Side-chain swaps in a minibinder against an HTH hxlR-type protein

The target was an HTH hxlR-type domain-containing protein from Actinomycetes.

Target sequence: MTQREPDAGAILPYCPYFDAATRMLGRRWAATVLRVLVVGPARFSDIAAAIPGMTDKLLSQRLKDLEVEGMVERRVDPGPPVRVDYRLTEKGAALSKVLLALNRWALRWVEPVAH

Starting binder sequence: PPMTRAELESEIELLEGIRIALQHDIPAFKRRKAGWEREVANPATSEEDKAMYRHRHRGVTRVENMSHPRLAAALARLKILKAELAAL

This is the structural model for those sequences.
């Protein structure tokens, strides 16, 4: 197989997998919640505190959506006291480098929106 | 078993991303807390708003306290992995 330099006029065709991934990440706060969990497990209240403008109702909805997508799991440690945290699944953790690359790009190029 | 070059490079990339994120986030948490401290000290700020700022301050303090050991761990692991890569 021979690889040439990219053609300046070439385009990439539509990819339904890429489209589905960007729609999942494009839900309000979804990518941000995942970013919080890249560094390790966190309790609901800690995720909420990390994100300015986050409400408990919206965070609950986002975490449920991300659980349905197989990106996040809710863990219960039954010891006294009962502890509950959220963490990335294997699928979610596999996205970590993509999220961190987006973070580096955003730090250079994006003006944050006030909340 | 020892990590391959590719495995070392992949893990270093992940940890560098984590380091960059935490090194940005920790000062941002401190700046947010400082802003809320000024608002609480401001006589024009309503008691309802002061209570809100104190609540946010407590929450962000917990998150900042969790972030410091995570950053330290990333830095320590990066040092080890970079030394291993250099020895290849």
């Amino acid at each position: 197989m021979t690889q040439r330099e990219p053609d300046a006029g070439a385009i990439l065709p539509y990819c339904p997998y890429f489209d589905a991934a960007t729609r999942m990440l494009g839900r309000r706060w979804a990518a941000t919640v995942l970013r919080v969990l890249v560094v390790g497990p966190a309790r609901f209240s800690d995720i909420a505190a990390a994100i300015p403008g986050m409400t408990d109702k919206l965070l609950s909805q986002r975490l449920k959506d991300l659980e349905v997508e197989g990106m996040v799991e809710r863990r219960v440690d039954p010891g006294p006291p009962v502890r509950v945290d959220y963490r990335l699944t294997e699928k979610g953790a596999a996205l970590s480098k993509v999220l961190l690359a987006l973070n580096r790009w955003a730090l250079r190029w994006v003006e944050p929106v006030a909340h | 078993p020892p990590m391959t070059r590719a495995e070392l490079e992949s893990e270093i990339e992940l940890l560098e991303g984590i380091r960059i994120a935490l090194q940005h986030d920790i000062p941002a948490f401190k700046r947010r807390k400082a802003g809320w401290e000024r608002e609480v000290a401001n006589p024009a700020t309503s008691e309802e708003d002061k209570a809100m700022y104190r609540h946010r301050h407590r929450g962000v303090t917990r998150v900042e306290n969790m972030s410091h050991p995570r950053l330290a761990a990333a830095l320590a692991r990066l040092k080890i992995l970079k030394a291993e890569l250099a020895a290849l």

Nothing was measured in the laboratory, and all structures and effects were computed predictions.

The predicted binding call for the first design, F29→Y in helix 1 of the binder, was a gain. Both rings only grazed target A50, so the added hydroxyl had no evident partner. Elsewhere, binder R32 gained a hydrogen bond to the backbone of target A49 and binder M66 met target A42, while binder I18 and I20 lost their packing. The benefit may therefore have been indirect. This design became the parent sequence.

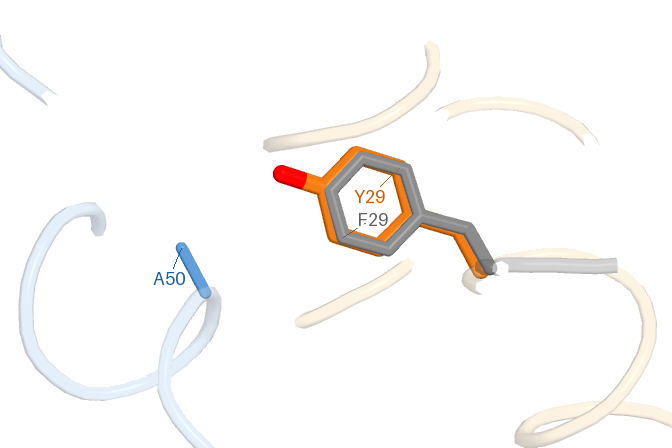
F29→Y beside target A50, with the old side chain in gray, the new one in orange and the target in blue. Throughout, dashed lines are the polar contacts of just the one model drawn; a bond that most other predictions lack is treated as absent in the text.

Engineered into the parent sequence, A21→D in helix 1 was predicted to loosen binding greatly. The alanine had made glancing contact with target R35, L100 and N103, whereas the aspartate design could not be placed reliably on the target. Burying a carboxylate there may have cost more than the nearby arginine could repay. The swap was dropped.

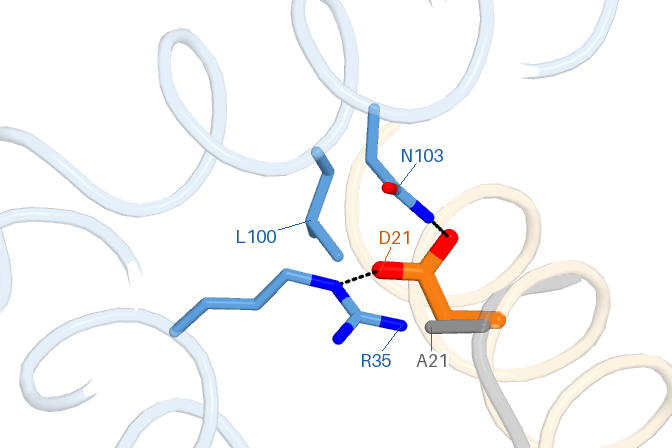
A21→D with target R35, L100 and N103.

In terms of modelled binding, A21→V was an improvement over the parent sequence. Where alanine had hardly reached the target, valine packed against its R35 and V39. Binder I18 also regained contact with target V39, as did binder I20 with target R104. A modestly larger nonpolar group apparently filled spare room, and the swap was carried forward.

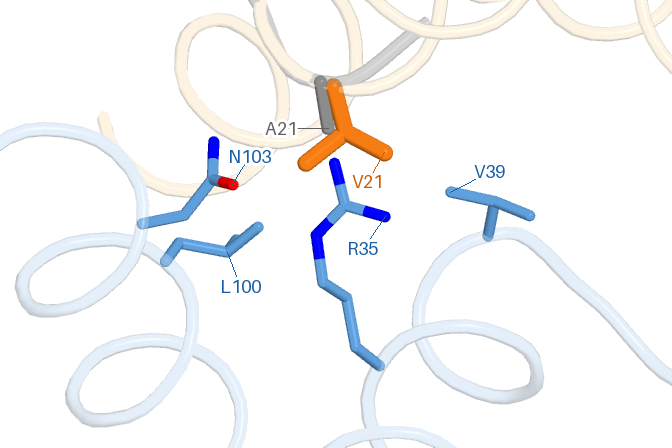
A21→V with target R35, V39, L100 and N103.

The next design evaluated L14→W + H24→L in helix 1, and it was computed to bind far more loosely than the parent sequence. Position 14 moved from target K97 to S96, while position 24 stayed on target L107. Binder S10 lost its backbone hydrogen bond to target K97, and binder I20 left target R104. The bulky indole may have displaced the helix, although neither swap was tested alone. Both were discarded.

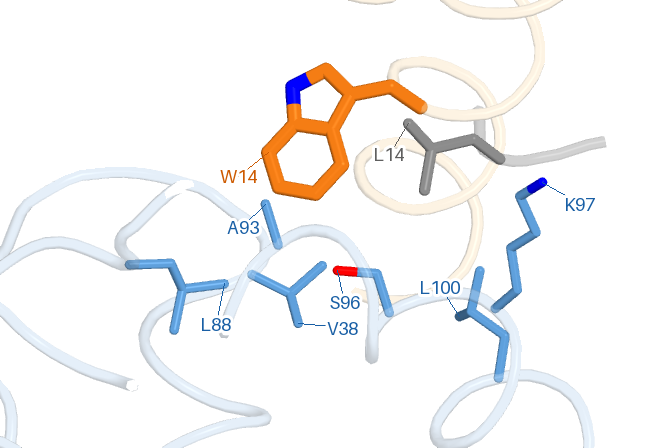
L14→W with target V38, L88, A93, S96, K97 and L100.

The expected effect of H24→Y was that binding became neither appreciably stronger nor weaker. Tyrosine rested on target L107 as histidine had, suggesting that either ring could cover this leucine. The parent sequence kept its histidine.

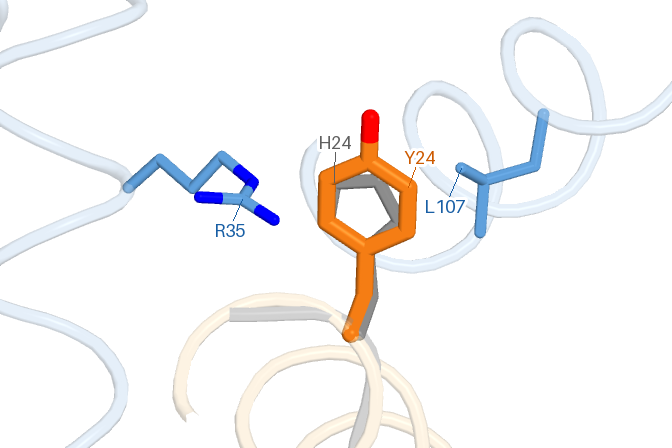
H24→Y with target R35 and L107.

As a result of D25→S in helix 1, much predicted affinity was lost. The aspartate had formed a salt bridge with target R35, whereas the shorter, neutral serine found no lasting partner. Binder E13 also stopped packing against target K97. Removal of the charge pair was the probable cause, and the aspartate was retained.

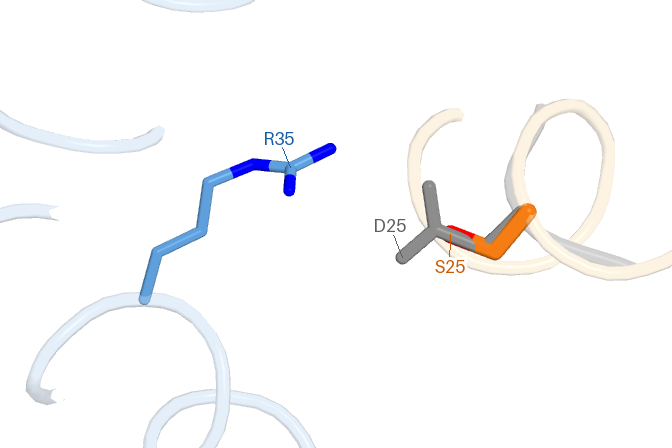
D25→S with target R35.

The computed binding call for W36→F + R56→K, in helices 1 and 2 respectively, was a gain. The swaps preserved an aromatic ring and a positive charge in smaller side chains, but neither position touched the target consistently before or after. The contacts did not explain the result, and neither swap could be credited alone. Both entered the parent sequence.

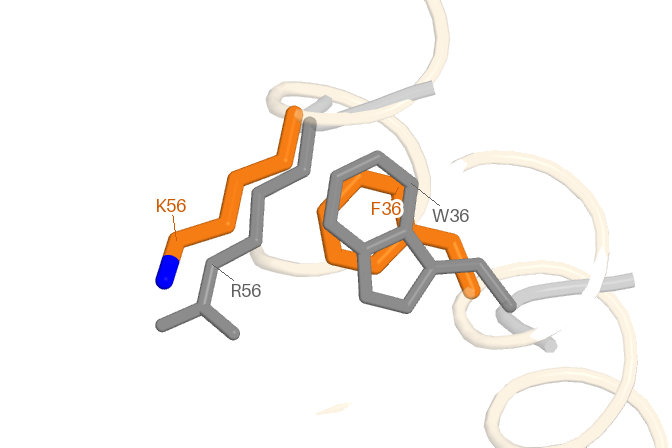
W36→F + R56→K, with no target residue near enough to be drawn.

Introduced into that parent sequence, I20→Y in helix 1 loosened predicted binding. Isoleucine had lain against target R104. Tyrosine kept that contact and reached target L107, while binder V21 picked up target L100. These added contacts did not account for the decline, and the swap was rejected.

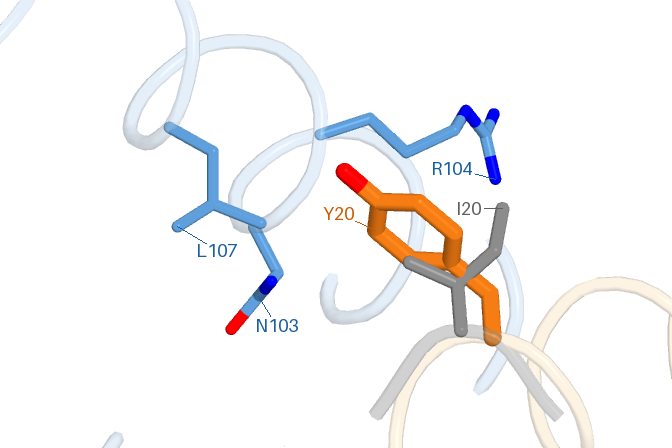
I20→Y with target N103, R104 and L107.

For modelled binding, G17→W + V21→Y in helix 1 was a large step backward. Tryptophan pressed against target L100 and R104, which glycine had only brushed, and tyrosine kept the valine's contacts with target R35 and V39. However, target K97 lost its backbone hydrogen bond with binder S10 and its packing with binder E13, and binder I20 came off target R104. The two large rings together may have kept the helix from seating closely. Neither was kept.

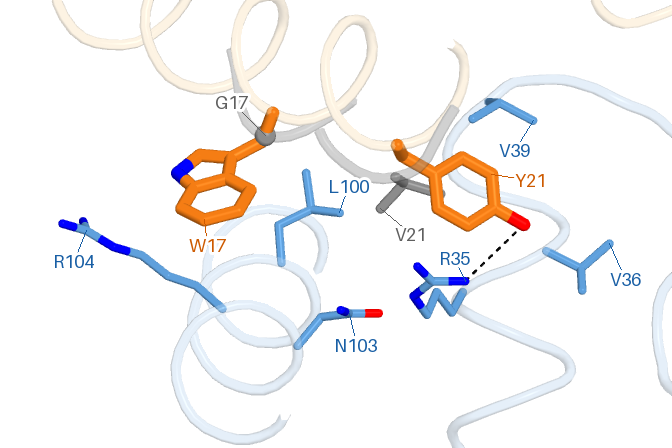
G17→W + V21→Y with target R35, V36, V39, L100, N103 and R104.

Evaluation of L14→A + R32→T, both in helix 1, gave a looser predicted binder than the parent sequence. Alanine gave up target K97 and only skimmed target L100. Threonine lost the arginine's hydrogen bonds to the backbone of target A49 and A50, along with its contact with target P52. Binder S10 and E13 also lost interactions with target K97, including the E13 salt bridge, although binder I18 and V21 gained target L100 and N103, respectively. Either shortened side chain could have been responsible, and both were set aside.

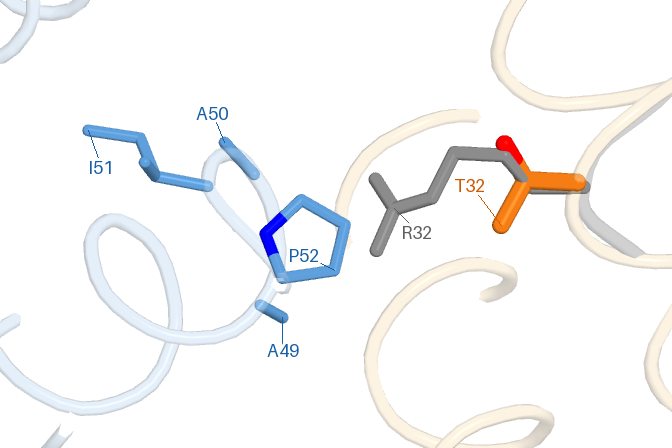
R32→T with target A49, A50, I51 and P52.

The expected effect of Y29→K was much weaker binding. In this parent sequence the tyrosine packed against target A50. Lysine did so too, but binder R32 lost its hydrogen bond to the backbone of that alanine. A flexible cation one helical turn from the arginine may have repelled it or supported it less well than a ring. Tyrosine stayed.

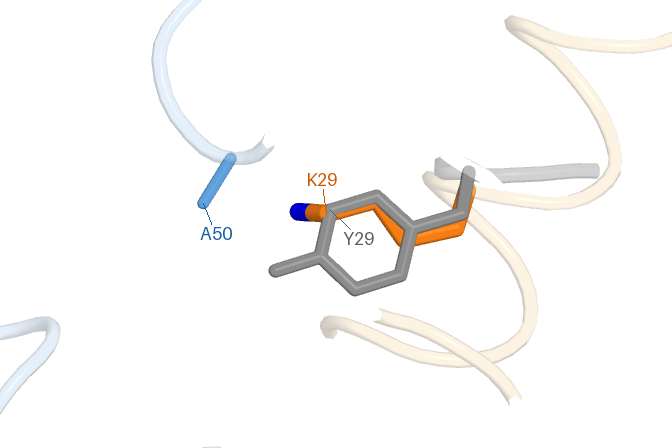
Y29→K with target A50.

As a result of R32→Y, computed affinity was lost. The ring preserved the contact with target P52 but replaced neither hydrogen bond to the backbone of target A49 and A50. This suggested that arginine's ability to donate hydrogen bonds to backbone carbonyls mattered beyond its packing. The parent sequence was unchanged.

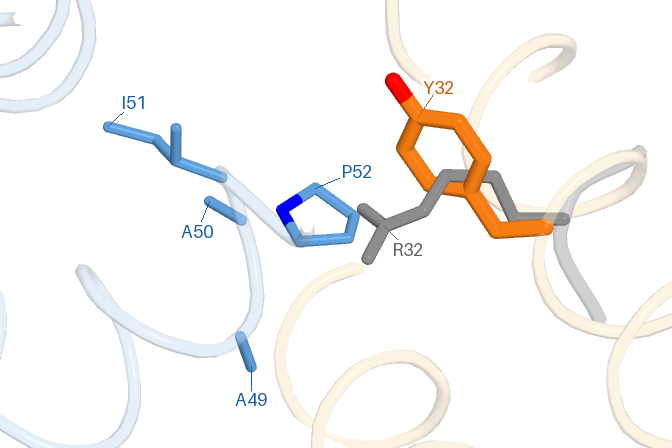
R32→Y with target A49, A50, I51 and P52.

The predicted binding call for I18→L in helix 1 was a large loss. Leucine kept the isoleucine's contacts with target V38 and V39 and added target L100, but binder E13 lost both its packing and its salt bridge with target K97. Moving the side-chain branch may have shifted the helix at the expense of that pair. The swap was not adopted.

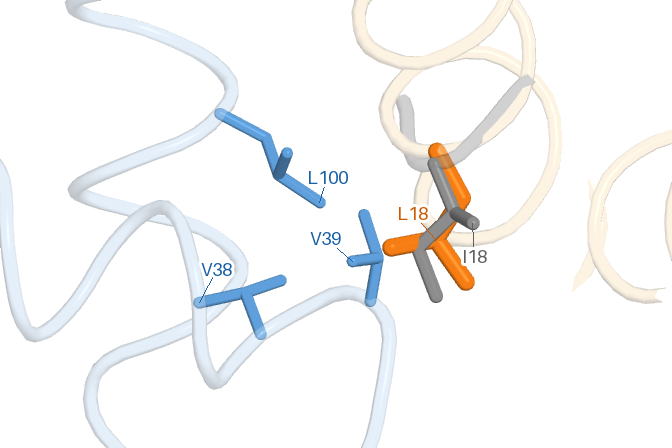
I18→L with target V38, V39 and L100.

Built into the parent sequence, Y29→W + R70→L was predicted to loosen binding severely. Binder Y29 had rested on target A50, while R70 in helix 2 had lain against target G40 and hydrogen-bonded to the backbone of target P41. No dependable arrangement of the new complex emerged. A leucine side chain could not have supplied that bond, but its effect was inseparable from that of the larger ring. Both swaps were dropped.

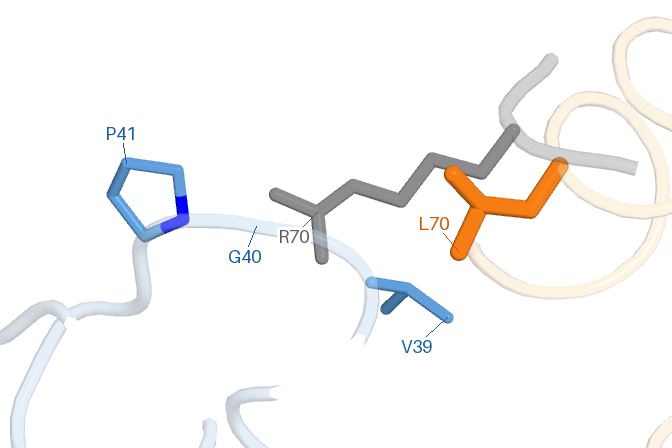
R70→L with target V39, G40 and P41.

In terms of computed binding, D25→L fell far behind the parent sequence. The salt bridge to target R35 gave way to a marginal contact, and binder V21 also came off that arginine, although binder R70 gained target V39. Nonpolar leucine had now fared poorly alongside polar serine, pointing to the negative charge as the useful property. Aspartate again remained.

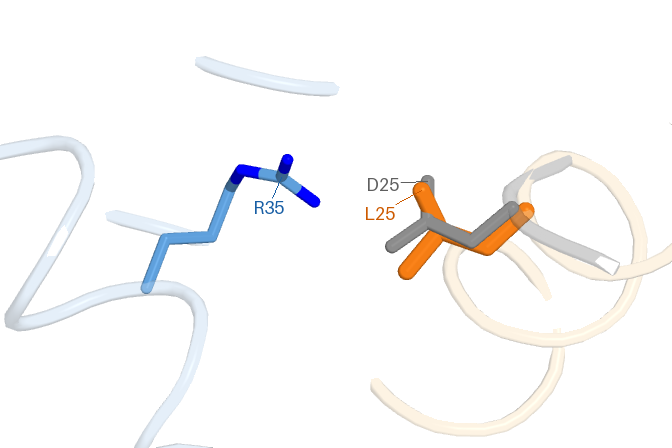
D25→L with target R35.

The design carrying V63→Y in helix 2 was modelled as a looser binder than the parent sequence. Valine had fitted against target D46, A49 and A50, whereas tyrosine kept only D46 and A50. The long ring probably suited this close approach between helices less well, and it was not retained.

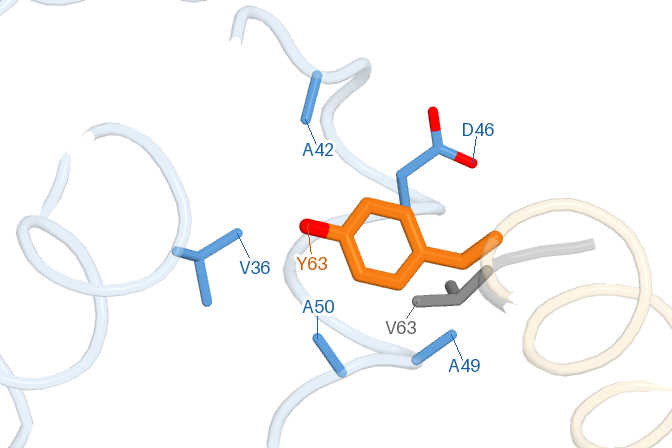
V63→Y with target V36, A42, D46, A49 and A50.

The expected effect of L22→E in helix 1 was weaker binding. Glutamate still lay against target V39, but binder I18 lost target V38. Binder R70 shifted onto target V39, giving up target G40 and the hydrogen bond to the backbone of target P41. The carboxylate may have been a poor match for this nonpolar patch, or may have drawn the arginine away. Leucine was kept.

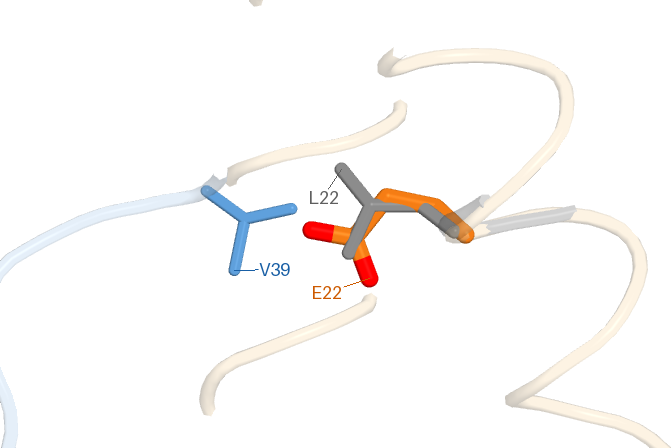
L22→E with target V39.

The best design overall carried A21→V + F29→Y + W36→F + R56→K. It was predicted to bind far better than the starting binder, and its interface was modelled with confidence.

Final binder sequence: PPMTRAELESEIELLEGIRIVLQHDIPAYKRRKAGFEREVANPATSEEDKAMYRHKHRGVTRVENMSHPRLAAALARLKILKAELAAL

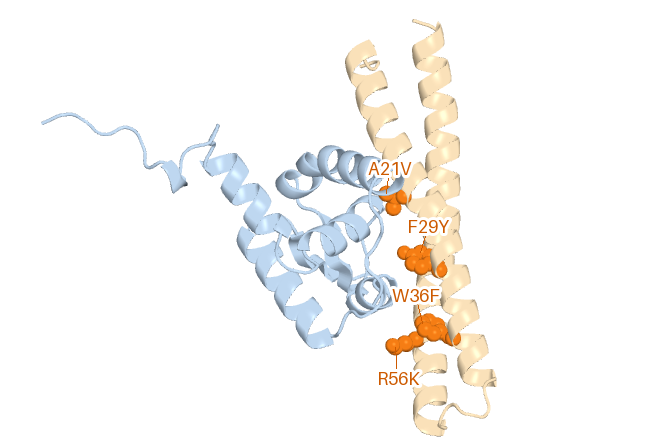
The whole final complex, with the target in pale blue, the binder in pale orange and the side chains that differ from the start as orange spheres.

Taken together, the predictions favored medium-sized nonpolar side chains in the middle of binder helix 1. Binder I18, V21 and L22 gathered around target V39, and binder I20 lay on target R104. Shape appeared to matter, since valine surpassed alanine at position 21 and leucine could not replace isoleucine at 18. Position 24 accepted histidine or tyrosine against target L107. Near target A50, the preferred binder residues were tyrosine at 29 and a compact valine at 63. Away from the interface, binder F36 and K56 were favored as a pair for reasons that remained unclear.

Around this core, the predictions favored an acid at binder position 25 for target R35 and an arginine at 32 for the backbone of target A49 and A50. Binder S10, E13 and L14 held target K97, and several poorer designs disturbed that group. Binder R62 paired with target S45 and D46, and binder R70 with the backbone of target P41, although neither arginine was tested alone. The changes to avoid, according to the predictions, were removing the polar partners at binder positions 25 and 32, placing an acid at 21 or 22 or a lysine at 29, and putting large rings in place of smaller interface side chains, even when they added contacts.